# An antibody Fv against immunity protein 35 of an Actinocorallia polymorphic toxin system

Target sequence: MSRLEYLEDLGRELAGLGVGARVVSGEVPVLRVENPGPPVLDEVVGCEFGPGGALWFFWVGAGVLLAPVGEVGAARERVALVLAMAEGAES

Starting Fv, with VH and VL each numbered sequentially: VH: EVQLLESGPELVRLGASVKVSCKASGYTFTDHNLYWVKQSHGKSLEWIGYIDPEDGIASYNQKFKGKATLTVDKSSSTAFMHLNSLTSEDSAVYYCARAYYSGYYDNYLDYWGQGTSVTVSS VL: DIVMTQAAPSVPVTPGESVSISCRSSKSLVDIFGETYLYWFLQRPGQSPQLLIYRVSNRYSGVPDRFSGSGSGTAFTLRISKVEAEDVGVYYCMQMLEAPFTFGGGTKLDVK

Here is the predicted structure of the unmutated complex.
């Protein structure tokens, strides 16, 4: 499975939670996650090899790992958690 | 049956270049990364880098940037390591190894080539 | 870079006895999910390395159960019970938490 296909899988999982996301093609594909709150955080998820030599989802700007790409549900939950925290901070 | 068959021993002169090949069989070549590992006489193993055969993108140990170049040929299921500007420090056995890649935490170097001896002579 | 240290370069052992091989890392090998990226390899004389243990304690397919791995954080042990003559070789630990991935200096098991 390619990096593009993994990012598409995460996008579908986020859509199941009502979170908009779109894959942005380029030299290195990324997933831009739509933040329904204020646009104050890095909203771009990438794929990169990390611990164990595994391919991981990560927040591109912060460099924070989300989950191995086979753990798409865990990645979805981590993205949703960040977005919920961002909405809470708005108040 | 998974096999990694490396090219034969190389005796090369100082300042020359060498290209080591690693032909994979018994699995889908683009499903798993290939690692390259150096073993100098009397020393431990050193990770050189790996290459993703799916997109041909390599990642290197900083120590080997500029020394080693990793490439693949998908059509022949073969990975290559090119070493340039050889010195006596480059004399070693070079292994390719398959990094089994599941998309989960179960990633490991499960199959290794037989090793390619490179001897740099003055 | 994470430094992997195997303090004993060589350990003599008699067949049938048990032995432990130690490995230490310069930082914790645990990721954010609690997974630990420590691996063990055996290199028999004249052979390429072969995988024994992945992620501290998981035996690779076909590895006899006399090989076991343990440890946490920065300190790790490979135990070989009832050592056999075929166990001769050099044992390497390796970390794969972060690049550059690094190996210990090796511990030679000298089976008498």
């Amino acid at each position: 499975m390619s990096r593009l296909e993994y990012l598409e899988d995460l996008g579908r999982e986020l859509a199941g939670l009502g979170v908009g996301a779109r894959v942005v093609s380029g030299e290195v594909p990324v997933l831009r996650v739509e933040n329904p709150g204020p646009p104050v955080l890095d909203e771009v998820v990438g794929c990169e090899f990390g611990p164990g030599g595994a391919l991981w989802f990560f927040w591109v700007g912060a460099g924070v790992l989300l989950a191995p790409v086979g753990e798409v549900g865990a990645a979805r939950e981590r993205v949703a958690l960040v977005l919920a925290m961002a909405e809470g901070a708005e108040s | 049956e998974v096999q990694l068959l490396e090219s034969g021993p190389e005796l090369v002169r100082l300042g020359a270049s060498v290209k080591v090949s690693c032909k994979a069989s018994g699995y889908t070549f683009t499903d798993h990364n290939l690692y390259w590992v150096k073993q100098s006489h009397g020393k431990s193993l050193e990770w050189i880098g790996y290459i993703d055969p799916e997109d041909g993108i390599a990642s290197y140990n900083q120590k080997f940037k500029g020394k080693a170049t990793l490439t693949v040929d998908k059509s022949s299921s073969t990975a290559f390591m090119h070493l340039n500007s050889l010195t006596s420090e480059d004399s070693a056995v070079y292994y390719c190894a398959r990094a089994y890649y599941s998309g989960y935490y179960d990633n490991y170097l499960d199959y290794w080539g037989q090793g390619t001896s490179v001897t740099v002579s003055s | 870079d994470i430094v992997m240290t195997q303090a004993a370069p060589s350990v003599p052992v008699t067949p049938g006895e048990s032995v432990s091989i130690s490995c230490r890392s310069s930082k914790s090998l645990v990721d954010i999910f609690g997974e630990t990226y420590l691996y063990w390899f055996l290199q028999r004389p004249g052979q390429s390395p072969q995988l024994l243990i992945y992620r501290v304690s998981n035996r690779y397919s076909g590895v006899p159960d006399r090989f076991s791995g343990s440890g946490s954080g920065t300190a790790f042990t490979l135990r070989i019970s009832k050592v056999e003559a075929e166990d001769v070789g050099v044992y390497y630990c390796m970390q794969m938490l972060e690049a550059p991935f690094t190996f210990g200096g090796g511990t030679k098991l000298d089976v008498k």

All structures and effects described here are predictions from a structural model and have not been verified by measurement.

## CDR-H3 and the target loop around Glu71

With VH Y104R in place, predicted binding stayed level. In CDR-H3, VH Tyr104 had rested against the target's Glu71, and arginine kept that contact while adding a salt bridge. The charge pair brought no net gain, perhaps because water competes for both partners.

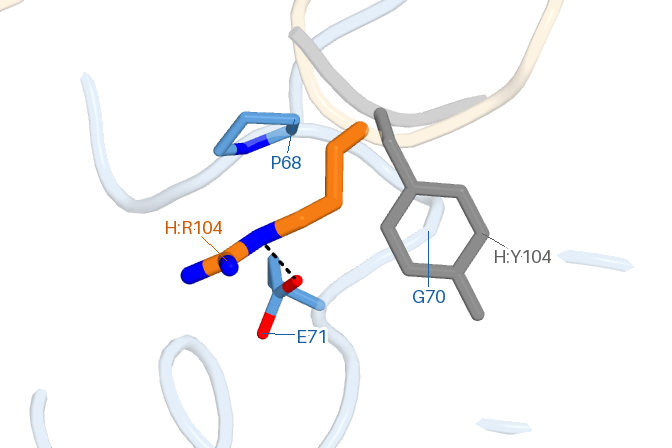
VH Y104R beside target Pro68, Gly70 and Glu71, with the old side chain in gray, the new one in orange and the target in blue. Throughout, dashed lines are the polar contacts of just the one model drawn; the description keeps to bonds found in a majority of the models.

The mutant bearing VH Y104N was predicted to bind about as well as the starting design. The shorter asparagine only grazed target Pro68 and Glu71, which suggested that the tyrosine's packing had contributed little.

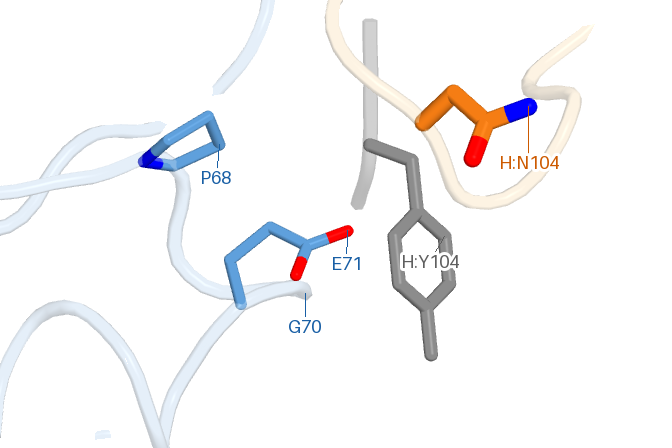
VH Y104N with target Pro68, Gly70 and Glu71.

Introducing VH Y104R + VL F33D + VL L97I left modelled binding steady. The arginine again paired with target Glu71 and also lay against Gly70. In CDR-L1, VL Asp33 exchanged the phenylalanine's packing on target Trp56 and Ala67 for a salt bridge to Arg78, while VL Ile97 in CDR-L3 touched target Pro51 as leucine had. None of the substitutions tested so far was retained.

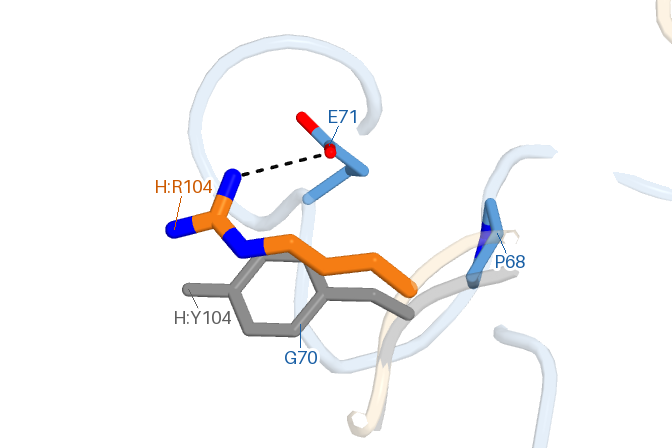
VH Y104R in the triple mutant, with target Pro68, Gly70 and Glu71.

## The heavy and light loops around target Phe49 to Trp56

The mutant VH Y101S + VL Y37K was computed to be strongly affinity-reducing. VH Tyr101 had covered target Ala54 and Leu55, and VL Tyr37 had covered Pro51 and Gly52. Losing both rings and placing a charge beside an uncharged turn may have been responsible, but the mutant had no reliable pose and neither substitution was tested alone.

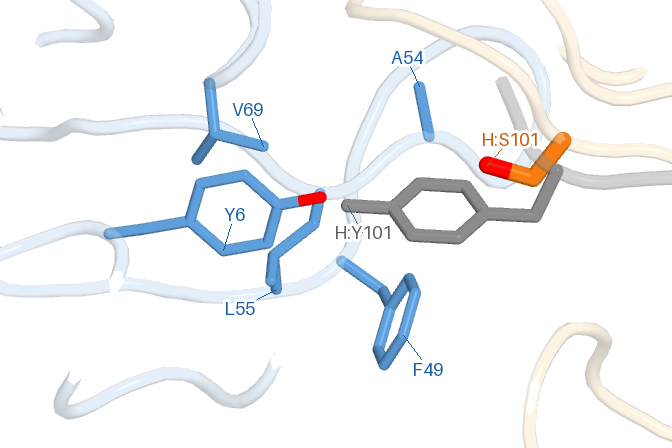
VH Y101S overlaid on the earlier pose, with target Phe49, Ala54 and Leu55.

VH Y104F + VL D31P greatly weakened predicted binding, and the complex could not be modelled with confidence. VH Tyr104 had contacted target Glu71, and VL Asp31 had contacted target Pro51. Since VH position 104 had accepted less conservative changes, the likelier cause was the proline, which could have distorted CDR-L1.

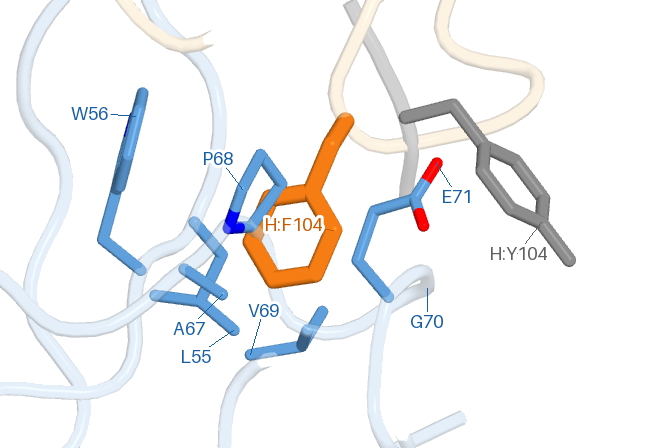
VH Y104F overlaid on the earlier pose, with target Pro68, Gly70 and Glu71.

With VH Y104N + VL D31F in place, predicted binding fell steeply, again without a dependable pose. VH Y104N alone had been neutral, which pointed to the replacement of VL Asp31. That small polar residue may have supported the shape of CDR-L1 beside target Pro51 in a way that neither proline nor phenylalanine could.

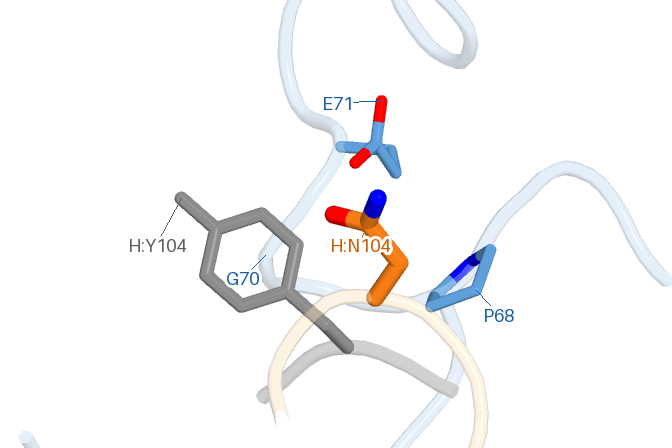
VH Y104N in the double mutant, with target Pro68, Gly70 and Glu71.

The binder bearing VH N33I was expected to hold the target about as well as the starting design. In CDR-H1, asparagine had only brushed target Phe49, whereas isoleucine packed against the ring. This hydrophobic contact gave no evident benefit, and the substitution was set aside.

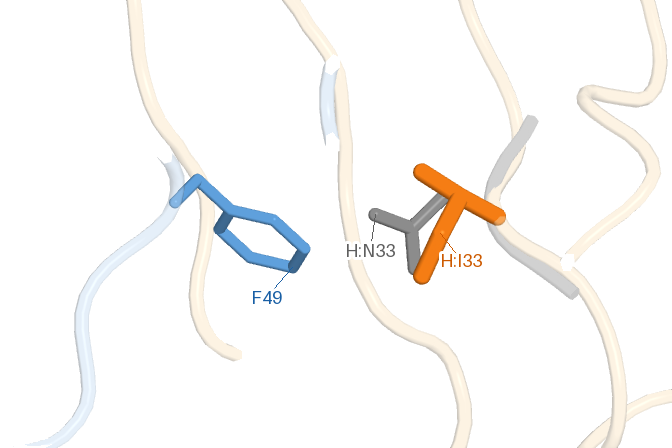
VH N33I with target Phe49.

Introducing VH Y105V + VH N107K produced much looser modelled binding and no trustworthy pose. VH Tyr105 had spanned target Trp56 and Pro68, and VH Asn107 had sat against target Ala54. Valine may have been too short for the first role or lysine too long and charged for the second, but the two effects could not be separated.

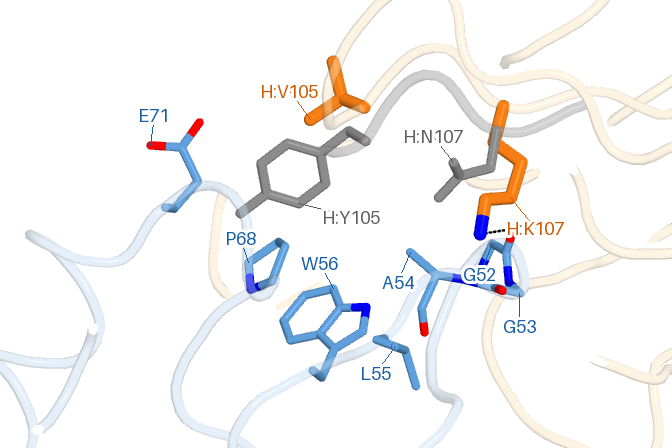
VH Y105V + VH N107K with target Ala54, Trp56 and Pro68.

## CDR-H2 and its neighbours near target Phe49 and the N-terminus

The mutant VH D52F + VH Y101D + VH Y104R was predicted to be affinity-enhancing and became the best design so far. In CDR-H2, VH Phe52 gave up the aspartate's salt bridge to target Arg3 and packed on Phe49. VH Asp101 only skimmed target Phe49 and Leu55, where tyrosine had covered Ala54 and Leu55, and VH Arg104 lay against target Gly70 and Glu71. Elsewhere, VL Phe33 gained target Leu65, while VL Asp31 left target Pro51 and VL Phe101 left target Gly53. Because VH Y104R alone had been neutral, the gain probably involved one or both of the other substitutions.

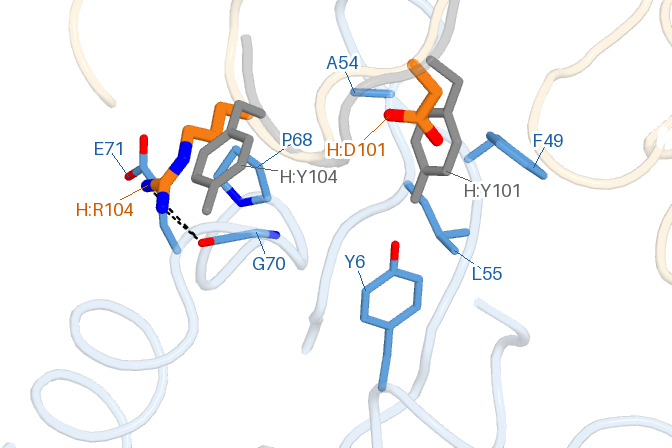
VH Y101D + VH Y104R with target Phe49, Ala54, Leu55, Gly70 and Glu71.

VH F52D + VL A99P weakened predicted binding relative to this new design. The restored VH Asp52 touched target Phe49 without recovering its salt bridge, and VL position 99 in CDR-L3 made no lasting contact as either alanine or proline. VH Tyr50 and VL Phe101 gained target Gly53, but VH Glu54 lost target Ser2 and VH Arg104 lost target Gly70. The result was consistent with an aromatic partner suiting Phe49, although the proline may also have contributed.

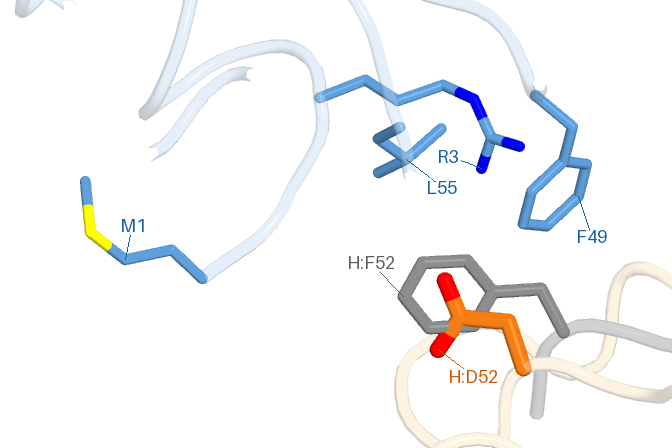
VH F52D with target Arg3, Phe49 and Leu55.

With VH E54P in place, computed binding stayed level, and the substitution was not kept. Glutamate had touched target Ser2, and proline reached Met1 as well. New contacts from VH Phe52 to target Leu55 and from VH Ile57 to target Arg3 may have been offset as VH Arg104 left target Gly70 and VL Phe33 left target Leu66.

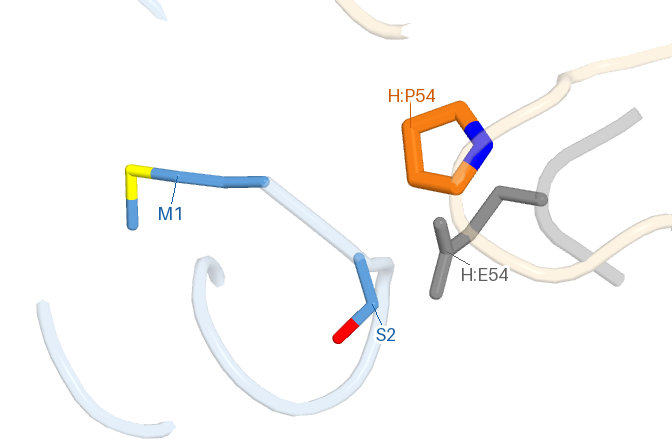
VH E54P with target Met1 and Ser2.

## The Gly52 turn and the surrounding contacts

The binder bearing VH D101W + VL D31L + VL F33L was predicted to bind far worse than the best design so far and had no credible pose. VH Asp101 and VL Asp31 had made only slight contacts, whereas VL Phe33 had packed on target Trp56, Leu65, Leu66 and Arg78. Crowding by tryptophan and loss of the phenylalanine ring were both possible causes. This mutant also replaced VL Asp31, like two earlier ones with large predicted losses.

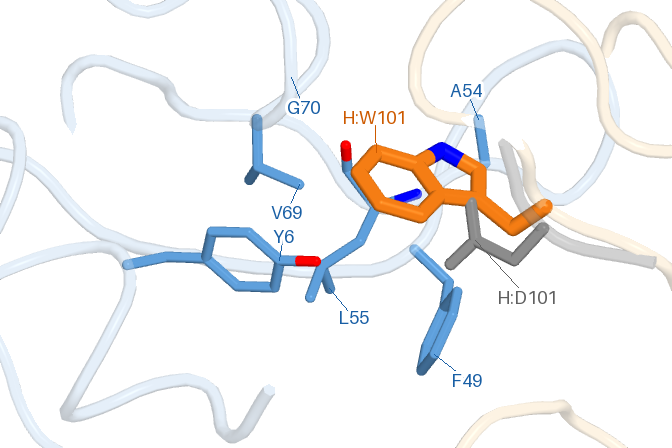
VH D101W overlaid on the earlier pose, with target Phe49, Ala54 and Leu55.

Introducing VH A99N gave tighter modelled binding, and this mutant became the best design so far. The CDR-H3 alanine had made no consistent contact, whereas asparagine hydrogen-bonded to the backbone of target Gly52 and Gly53. Glycines leave their backbone accessible, so a short amide side chain was well suited to this turn, and these bonds were the likely source of the gain.

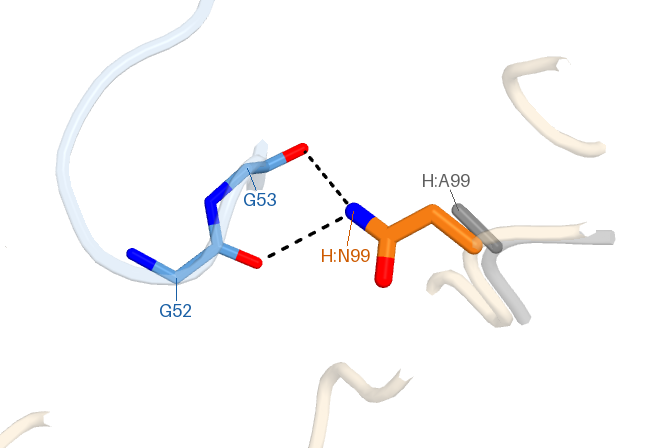
VH A99N with target Gly52 and Gly53.

The mutant VH D55Y + VL M96T was computed to be strongly affinity-reducing, and its pose was uncertain. VH Asp55 had formed a salt bridge with target Arg3, which tyrosine could not replace. VL Met96 in CDR-L3 had packed on target Gly52 and shared a backbone hydrogen bond with it, an arrangement that branched threonine might have disturbed. Either change could have explained the loss.

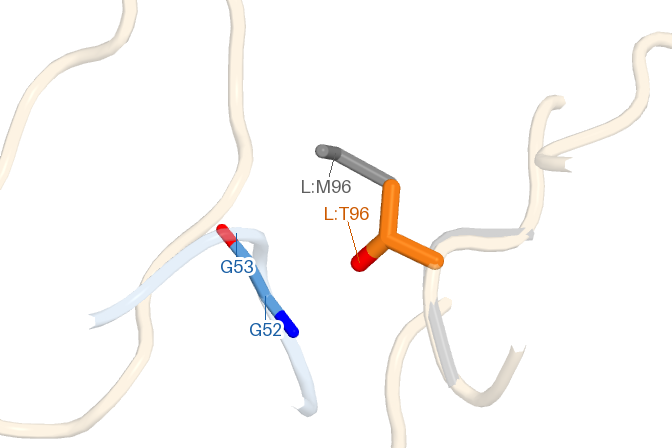
VL M96T overlaid on the earlier pose, with target Gly52 and Gly53.

VH D31H + VH R104S left predicted binding essentially as it was, and neither was retained. VH position 31 in CDR-H1 only grazed target Met1 before and after. Serine lost the arginine's hydrogen bond to the backbone of target Gly70, along with its packing and salt bridge at Glu71, and merely brushed Ala54 and Pro68. Those interactions therefore appeared dispensable.

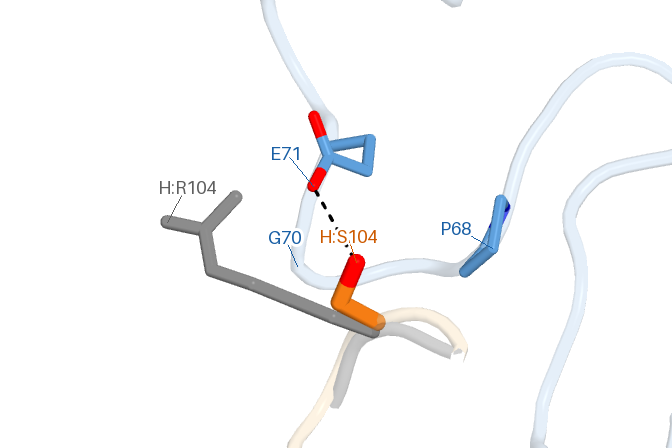
VH R104S with target Pro68, Gly70 and Glu71.

With VH N107T + VL Y37W in place, predicted binding rose, and both were carried forward. VH Thr107 kept the asparagine's contact with target Ala54 and added a hydrogen bond to the Gly52 backbone. VL Trp37 covered target Pro51 and Gly52 as tyrosine had, and its larger ring also reached Trp56. VH Asp101 now packed on target Ala54 and hydrogen-bonded to the Leu55 backbone. The gain could not be assigned to either substitution alone.

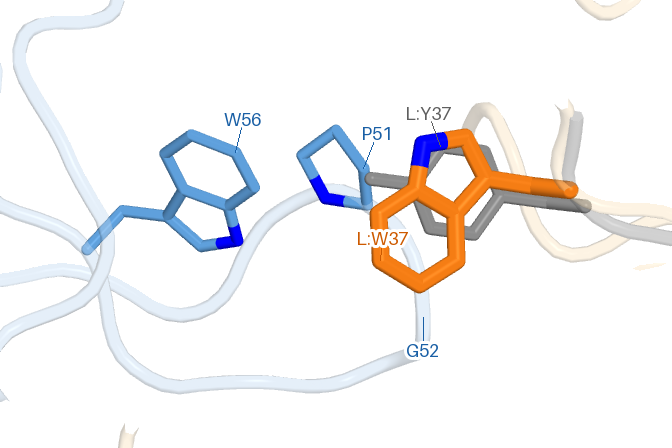
VL Y37W with target Pro51, Gly52 and Trp56.

The binder bearing VH D101Y was predicted to bind worse than the best design so far. The restored tyrosine packed on target Ala54 and Leu55 but lacked the aspartate's hydrogen bond to the Leu55 backbone. In this setting, a short polar side chain apparently served the strand better than a ring.

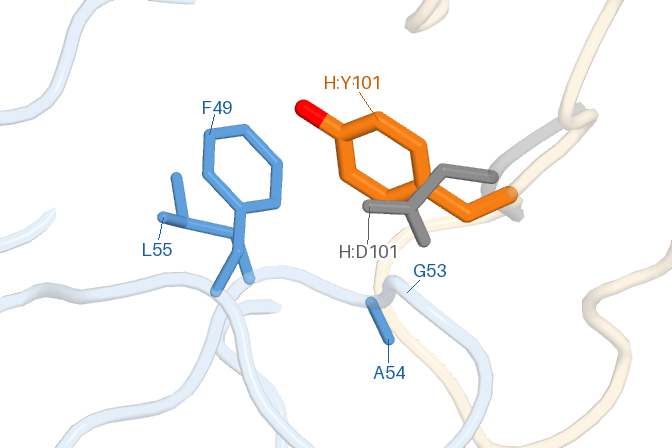
VH D101Y with target Phe49, Ala54 and Leu55.

## The interface as a whole

The best design overall carried VH D52F + VH A99N + VH Y101D + VH Y104R + VH N107T + VL Y37W. It was predicted to bind far better than the starting Fv, with a confidently modelled interface.

Final sequence: VH: EVQLLESGPELVRLGASVKVSCKASGYTFTDHNLYWVKQSHGKSLEWIGYIFPEDGIASYNQKFKGKATLTVDKSSSTAFMHLNSLTSEDSAVYYCARNYDSGRYDTYLDYWGQGTSVTVSS VL: DIVMTQAAPSVPVTPGESVSISCRSSKSLVDIFGETWLYWFLQRPGQSPQLLIYRVSNRYSGVPDRFSGSGSGTAFTLRISKVEAEDVGVYYCMQMLEAPFTFGGGTKLDVK

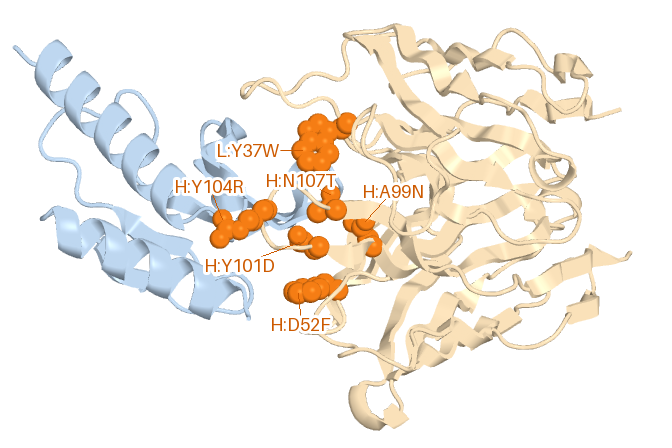
The final complex, with the target in pale blue, the binder in pale orange and the side chains that differ from the start as orange spheres.

The predictions favored short polar side chains that hydrogen-bonded to the target backbone from Gly52 to Leu55. VH Asn99 and VH Asp101 were supported by single substitutions, and VH Thr107 as part of a pair. Aromatic residues surrounded this core: VH Tyr50 and VH Phe52 on target Phe49, VL Trp37 on target Pro51 and Trp56, and VH Tyr105 and VL Phe33 also on Trp56. VH positions 31, 33, 54 and 104 tolerated change, and salt bridges to target Glu71 or Arg78 offered no evident advantage.

The predictions argued against tyrosine at VH position 101 once the backbone bond had formed, and against proline or hydrophobic replacements for VL Asp31. They also favored keeping VH Asp55 opposite target Arg3, VL Met96 against target Gly52 and the ring of VH Tyr105, and avoiding lysine at VL position 37 or VH position 107, although these cautions rested on combined substitutions.